Nanobody substitutions against an anti-sigma factor antagonist

The target is the anti-sigma factor antagonist from an Armatimonadota bacterium.

Target sequence: MAEAWRVSRLQIEVKYQDNIPIIAASGECDLITSRKLKETIDNLIATGHCKIIFDFTNMTYIDSSGFRTLLDAKKKTSLKGGDIVLVSPSSPVERVYKLLHLDELIVRTDEVESAVQKLETLSCS

Starting nanobody: QVQLQESGGGLVQPGGSLRLSCAASGSIASMFFTGWYRQPPGKQREWVATIISDGDTFYADSVKGRFAISRDNAKNTVYLQMNDLKPEDTAVYYCNAPNDEENSWGQGTQVTVSS

Here is the predicted structure of the unmutated complex.
């Protein structure tokens, strides 16, 4: 496999609002591309972040391996008193989110501001 | 296509224990999310517990410390150990094993916690 020149099917941008990182991901998140998402999450946690927002407005595909990556993030952030929030999921993301019954496990909001407000109530250790 | 069948429900006194089983007729080993839900009388179905493929477990606040979910992939079975049962745990319990394209539910097993 010629990986050195292959265009990634998942694009990630990290933004900040009120010192809370926002992972804005676009494209396709599957078993292969979710590694890029995992690396981004692990780096943020390693640098001290315990509150992470996932902006999936522009995600065109996600499967259970992509959502497993979010659950790993929830576990790691929760150990430090934090949490994750899924913001503005696109229709493909929303369908899989509901199919997998993740509404009990991953907090969802329609806007980044609501996610920030929910996360700012938490006291990280 | 996975077909699920719950068992192990029954009538139990408060403080008692039950172990629910959910047997799968297809392979459950490739399912990333498997779990238990319950429907109390006259209420909507509510989430109880989830186990994911790496063995991590998640629980509703109302059952933390009392219930334990587990999975035996060799037997294609998911379990729910329920301890210190309370009247509010009375419900039909459903096991669930969705995949990326469809959602699989069992037919349910009745748990009644009553004096």
């Amino acid at each position: 496999m010629a990986e050195a020149w292959r265009v990634s099917r998942l694009q990630i941008e990290v933004k900040y609002q009120d010192n809370i990182p926002i992972i804005a991901a676009s494209g396709e998140c599957d078993l292969i591309t979710s590694r890029k998402l995992k690396e981004t999450i692990d780096n943020l946690i390693a640098t001290g972040h315990c509150k992470i927002i996932f902006d999936f407005t522009n995600m065109t595909y996600i499967d259970s391996s992509g959502f497993r990556t979010l659950l790993d993030a929830k576990k790691k952030t929760s150990l430090k008193g934090g949490d994750i929030v899924l913001v503005s999921p696109s229709s493909p993301v929303e369908r899989v989110y509901k199919l997998l019954h993740l509404d009990e496990l991953i907090v969802r909001t329609d806007e980044v501001e609501s996610a920030v407000q929910k996360l700012e109530t938490l006291s990280c250790s | 296509q996975v077909q699920l069948q719950e068992s192990g429900g029954g009538l139990v006194q408060p403080g008692g224990s039950l172990r629910l089983s959910c047997a799968a007729s297809g392979s459950i080993a490739s399912m990333f999310f498997t779990g238990w839900y319950r429907q109390p009388p006259g209420k909507q179905r509510e989430w109880v517990a989830t186990i994911i493929s790496d063995g991590d477990t998640f629980y509703a606040d109302s059952v933390k410390g009392r219930f334990a979910i587990s999975r035996d992939n060799a037997k294609n079975t998911v379990y729910l150990q329920m301890n210190d049962l309370k009247p509010e745990d009375t419900a039909v319990y459903y096991c669930n094993a969705p995949n990326d394209e469809e959602n699989s539910w069992g037919q349910g097993t009745q748990v009644t916690v009553s004096s």

All structures and binding outcomes here are computed, and none has been measured.

The first variant, D100Q in CDR3 (numbering is sequential along each chain), ranks worse than the starting design. The binder's Asp100 hydrogen bonds to the side chain and backbone of target Ser64, although it also sits against the like-charged Asp63. Glutamine would remove that repulsion, but the variant cannot be placed reliably on the target, so contacts cannot explain the loss. Asp100 stays.

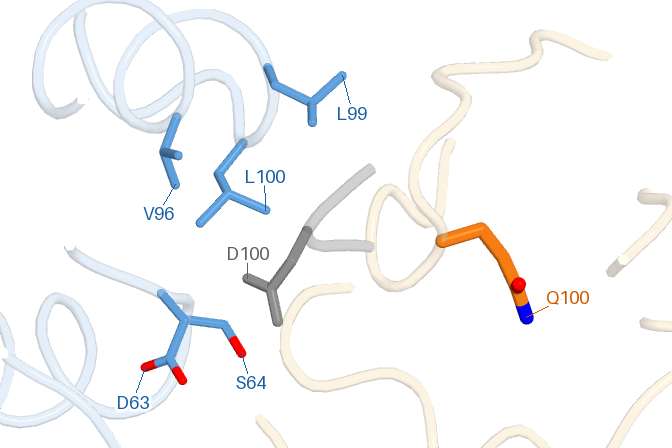
D100Q laid onto the earlier pose, with the old side chain gray, the new one orange, and target Asp63, Ser64, Val96, Leu99 and Leu100 blue. Only one of the repeated predictions is pictured each time, with dashes for its possible hydrogen bonds; only those that persist from model to model count as bonds in the text.

With S53D in CDR2, predicted binding is improved. Serine only grazes Arg68 on a target helix, whereas aspartate forms a salt bridge with it, the likely source of the gain. The binder's Phe33 also picks up target Arg68, its Phe58 reaches Lys75, and its Asn103 hydrogen bonds to the backbone of Leu99. This becomes the working design.

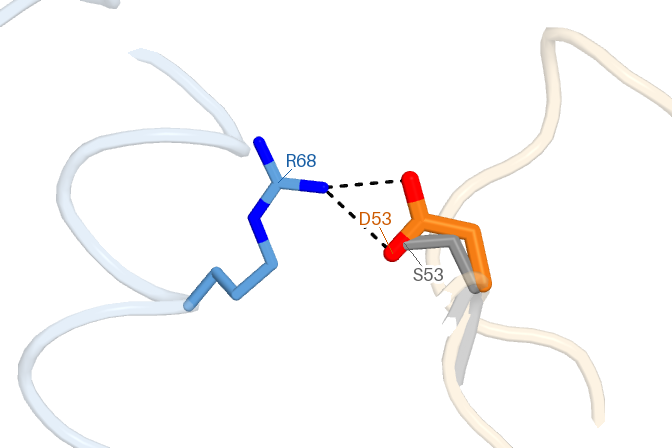
S53D beside target Arg68.

T50A/I52L, both in CDR2, is disfavored by the calculation. Leu52 rests on target Leu71, which isoleucine only brushes, but Ala50 gives up threonine's contact with target Leu105. The binder's Phe33 also trades target Phe67, Arg68 and Leu100 for Leu105. The lost packing may outweigh the new, though neither substitution can be blamed separately. Both are dropped.

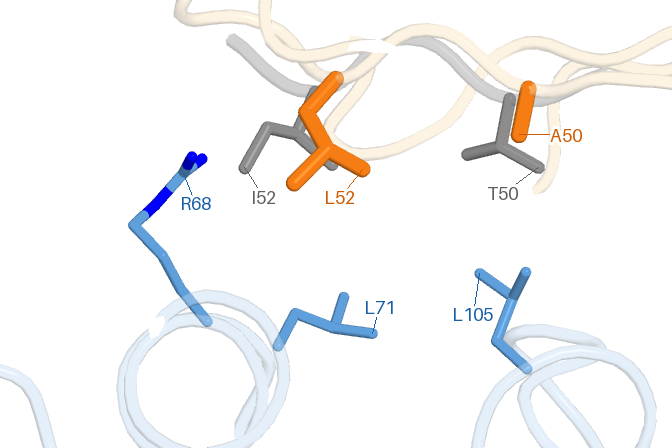
T50A/I52L with target Arg68, Leu71 and Leu105.

D53W is expected to be a much weaker binder than the working design. It removes the salt bridge to target Arg68, and no dependable pose emerges to show what tryptophan does instead. Since aspartate outranks both serine and tryptophan, negative charge seems to be what this CDR2 position needs. Asp53 is kept.

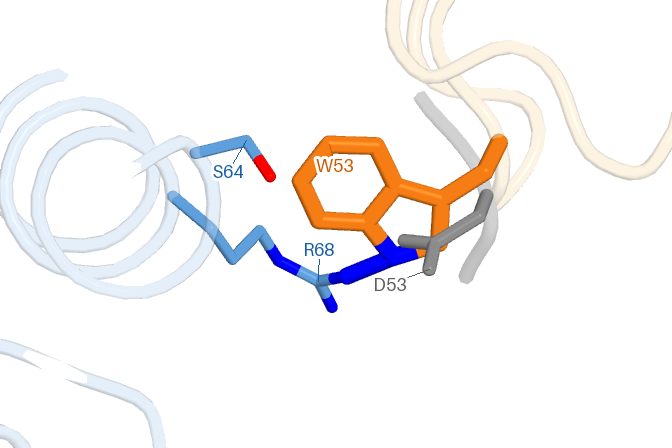
D53W with target Ser64 and Arg68.

Predicted affinity falls with N96I in CDR3. Asparagine makes glancing contact with His101 in a target loop, and isoleucine finds no steady partner. The binder's Phe33 loses target Leu102 and its Thr50 loses Leu105, so the cost may be indirect. The substitution is discarded.

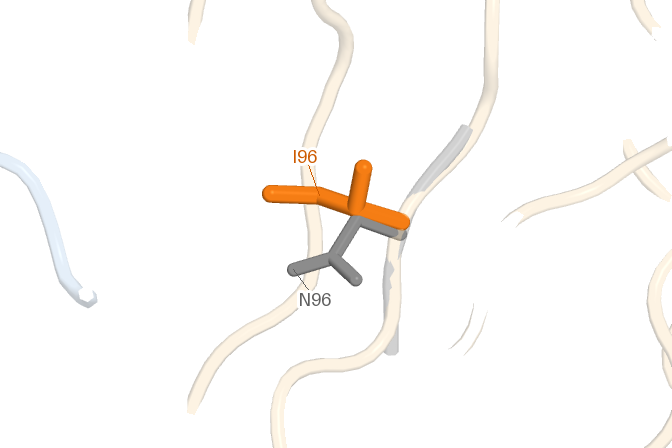
N96I, with the old binder laid onto the new pose and no target residue near enough to draw.

F33W in CDR1 ranks worse. Tryptophan keeps phenylalanine's target partners, Phe67, Arg68, Leu71, Leu100 and Leu102, and adds Ser64. However, the binder's Thr50 comes off target Leu105, and its Asn103 loses the backbone hydrogen bond to Leu99. Perhaps the larger ring fits only at its neighbors' expense. The working design is unchanged.

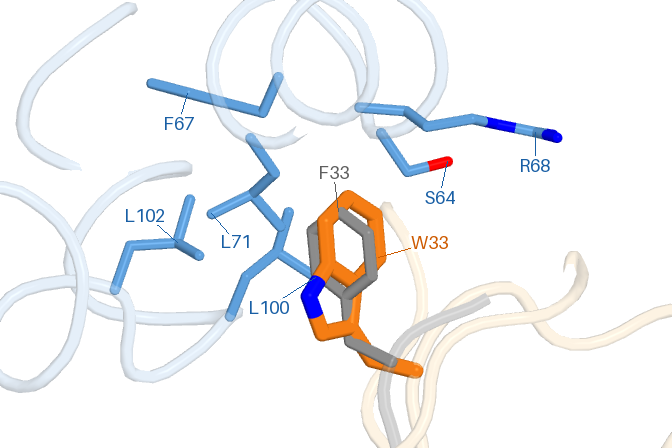
F33W among target Ser64, Phe67, Arg68, Leu71, Leu100 and Leu102.

P98A in CDR3 is favored by the calculation. Proline lies against target Leu100, while alanine only skims Leu99, Leu100 and His101, so the local contacts do not explain the gain. CDR1 changes partners, however: Phe32 gains target Leu71 and Leu100, while Phe33 leaves Phe67, Arg68 and Leu71 and meets His101. Removing the rigid proline may let the binder's loops settle differently. Ala98 is carried forward.

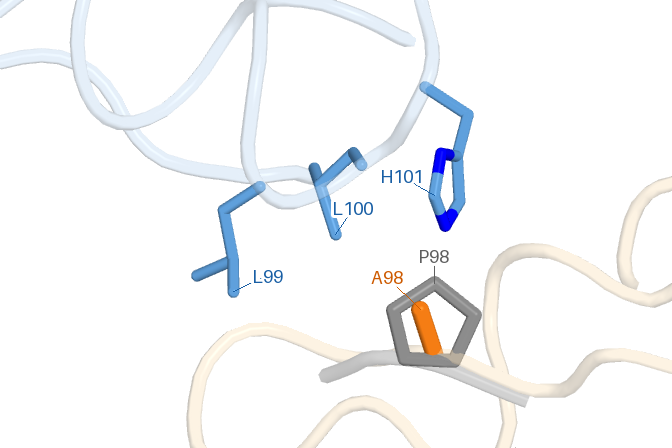
P98A near target Leu99, Leu100 and His101.

With F33I/N96L, spanning CDR1 and CDR3, predicted affinity rises sharply. Ile33 sits on target Leu100, whereas Phe33 leans on His101. Leu96 keeps asparagine's packing against target His101 without the hydrogen bond. The binder's Phe32 gains target Phe67, while its Tyr37 loses contacts with His101 and Glu104. A smaller hydrophobic residue at 33 may give Phe32 room against the helix, but this pair alone cannot assign credit. Both substitutions enter the working design.

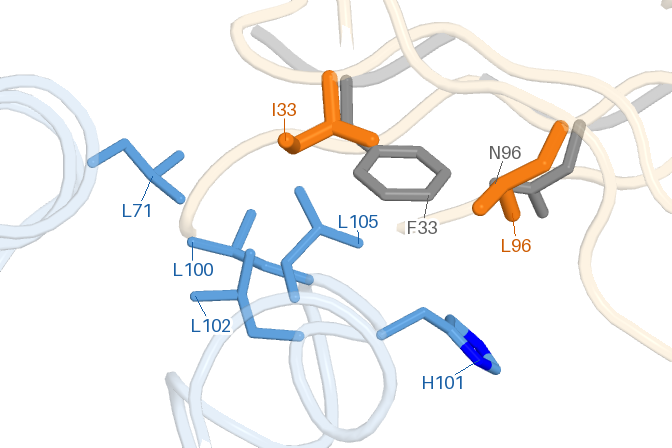
F33I/N96L with target Leu71, Leu100, His101, Leu102 and Leu105.

The reversion L96N leaves predicted binding essentially unchanged. Asparagine touches target His101 more lightly than leucine does, and the binder's Phe32 loses Phe67, at no evident cost. This variant isolates F33I, which therefore appears to supply most of the preceding gain, without needing that Phe67 contact. The working design keeps Leu96.

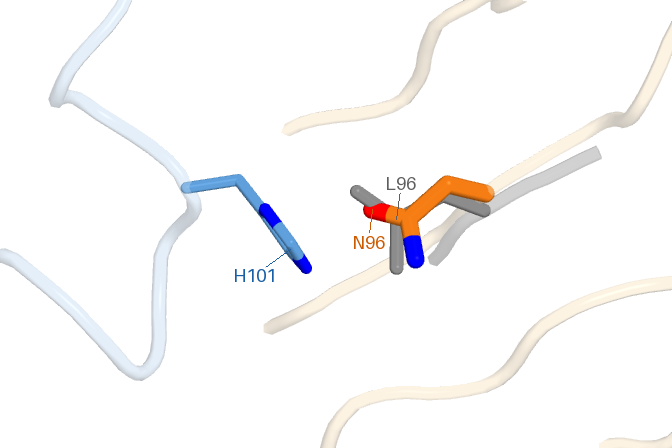
L96N beside target His101.

F32I in CDR1 ranks far worse. Phenylalanine spans target Ser64, Phe67, Arg68, Leu71 and Leu100, bridging two helices. Isoleucine reaches only Ser64, Ser65 and Arg68, missing all the hydrophobic partners. The pose shifts, and the binder's Ile33, Thr50 and Leu96 lose their usual contacts. The broad aromatic ring seems to anchor the interface, and it stays.

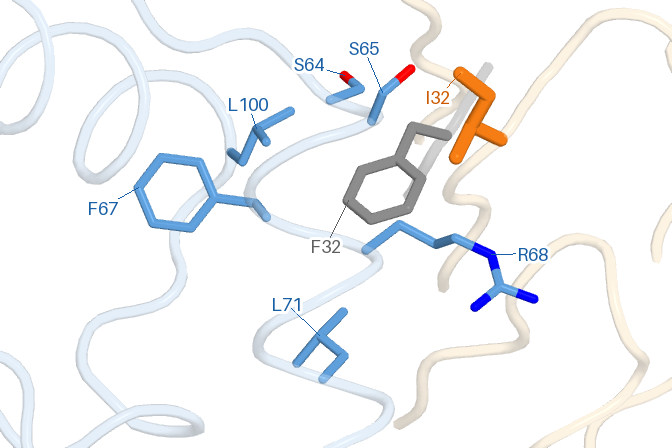
F32I with target Ser64, Ser65, Phe67, Arg68, Leu71 and Leu100.

T57I in CDR2 ranks about level with the working design. Either residue hydrogen bonds to target Lys75 through its own backbone, which probably explains why the side chain matters so little. Thr57 is retained.

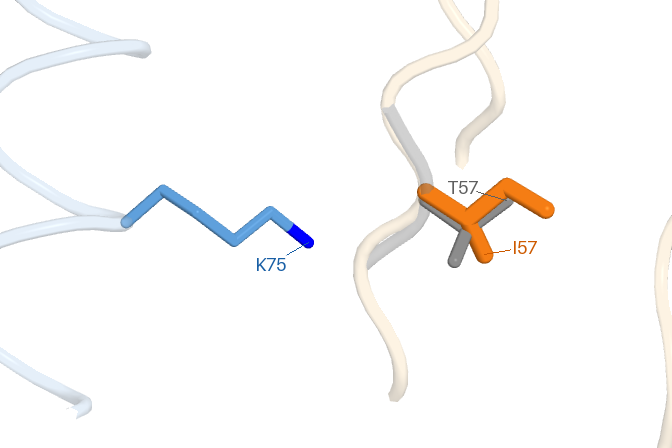
T57I beside target Lys75.

The calculation neither favors nor disfavors N103D in CDR3. Aspartate preserves the hydrogen bond to target His101 and packs against Leu99 and His101. Lacking asparagine's amide donor, it loses the bond to the backbone of target Leu99. These changes may roughly cancel, and Asn103 remains.

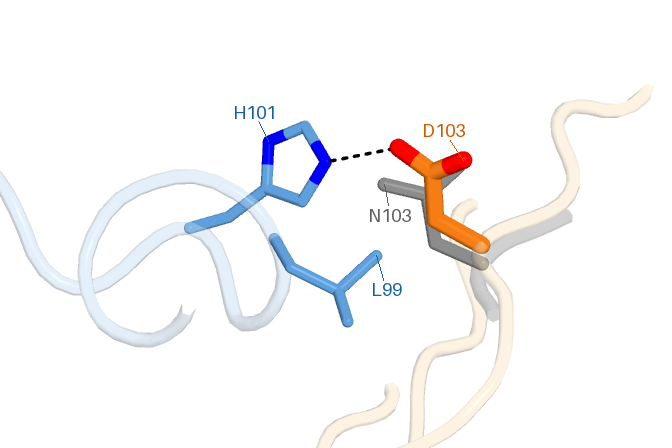
N103D with target Leu99 and His101.

Predicted binding is about the same with D100E in CDR3. Aspartate sits against the like-charged target Asp63. The longer glutamate instead hydrogen bonds to target Ser64, contacts Val96 and bonds through its backbone to Arg95. This looks like better chemistry, and the contacts do not explain why it brings no gain. It is not adopted.

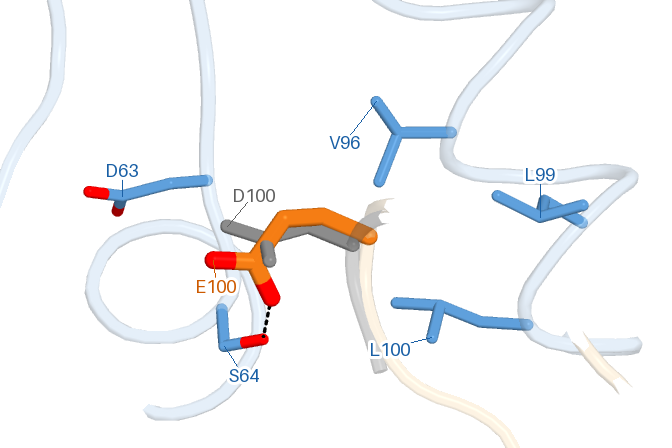
D100E with target Asp63, Ser64, Val96, Leu99 and Leu100.

For D54Q in CDR2, predicted affinity holds steady. Glutamine removes a negative charge near target Asp72 and lies against Arg68. The repulsion may simply be mild, as it often is where water screens the charges. The working design keeps Asp54.

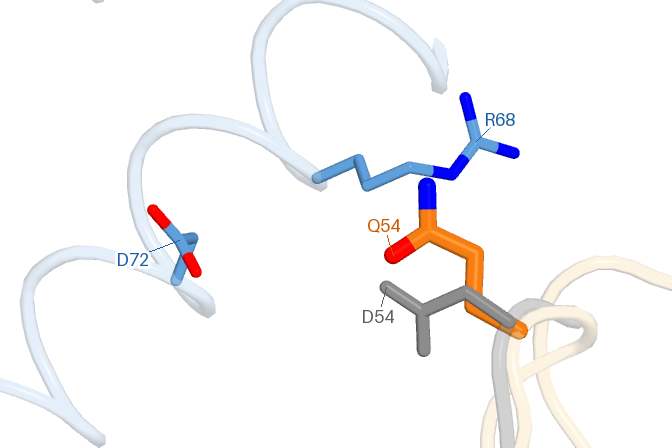
D54Q with target Arg68 and Asp72.

A98L/D100N, both in CDR3, is expected to be a far weaker binder. Leu98 keeps alanine's contact with target Leu100 and adds Ser64, while Asn100 stays against Asp63 without the repulsion and hydrogen bonds to Ser64. Yet the pose shifts, and the binder's Phe32 leaves target Phe67, Leu71 and Leu100 for Leu31 and Ser65. Displacing that ring plausibly outweighs the local gains. Neither substitution is tested alone, and neither is kept.

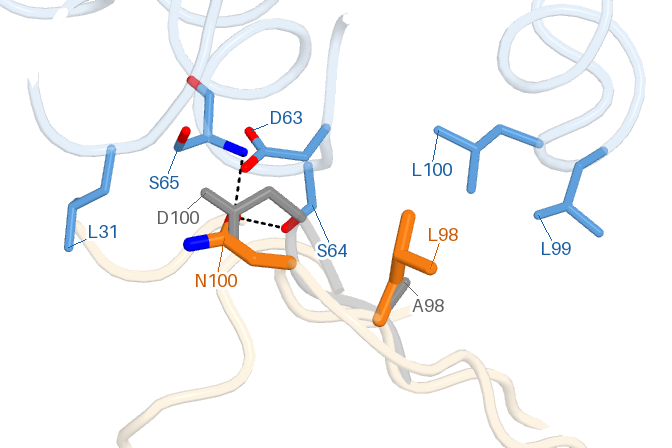
A98L/D100N, with the old binder laid onto the new pose, near target Leu31, Asp63, Ser64, Ser65, Leu99 and Leu100.

Predicted binding is reduced by I33W/L96N, in CDR1 and CDR3. Tryptophan exchanges isoleucine's contact with target Leu100 for the loop residues His101, Glu104 and Leu105, and Asn96 adds a hydrogen bond to His101. Meanwhile, the binder's Thr50 loses target Leu105 and its Thr57 loses Lys75. Because L96N alone is neutral, the bulky tryptophan is the likelier cause, in line with F33W. The pair is set aside.

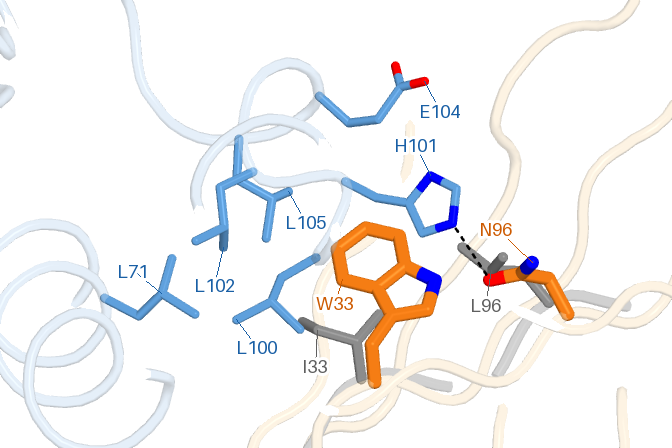
I33W/L96N with target Leu71, Leu100, His101, Leu102, Glu104 and Leu105.

The best design overall is F33I/S53D/N96L/P98A, which ranks far better than the start and has a confidently modelled interface.

Final sequence: QVQLQESGGGLVQPGGSLRLSCAASGSIASMFITGWYRQPPGKQREWVATIIDDGDTFYADSVKGRFAISRDNAKNTVYLQMNDLKPEDTAVYYCLAANDEENSWGQGTQVTVSS

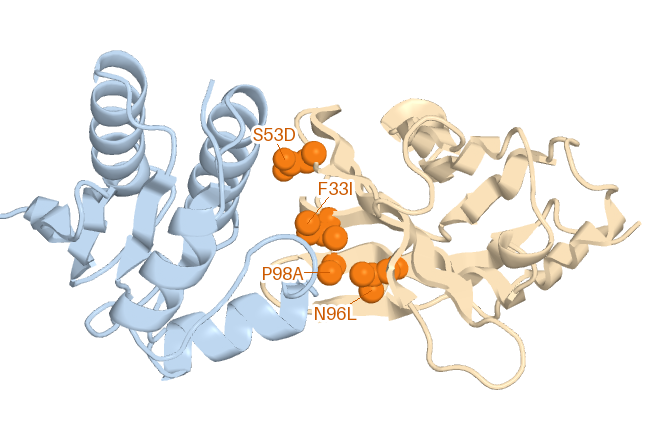
The whole final complex, with the target pale blue, the binder pale orange and the side chains that differ from the start as orange spheres.

Against this target, the predictions favor a binder that covers the hydrophobic patch of Phe67, Leu71 and Leu100. On the binder, that means phenylalanine at 32, with a compact hydrophobic isoleucine at 33 and a small alanine at 98. They also favor aspartate at 53 to pair with target Arg68. Around this core, the binder's Trp47, Thr50 and Phe58 cover target Leu105, its Thr57 backbone holds Lys75, and its Asn103 and Trp105 meet His101, though not all of these are tested individually.

The calculation tolerates glutamine at binder position 54, isoleucine at 57, asparagine or leucine at 96, glutamate at 100 and aspartate at 103. It disfavors isoleucine at 32, tryptophan at 33 or 53 and, in the backgrounds tried, N96I, D100Q, T50A/I52L and A98L/D100N. Removing like charges near target Asp63 or Asp72 brings no predicted benefit in these variants, and extra local contacts appear to be worth less than keeping the binder's Phe32 seated across the two helices.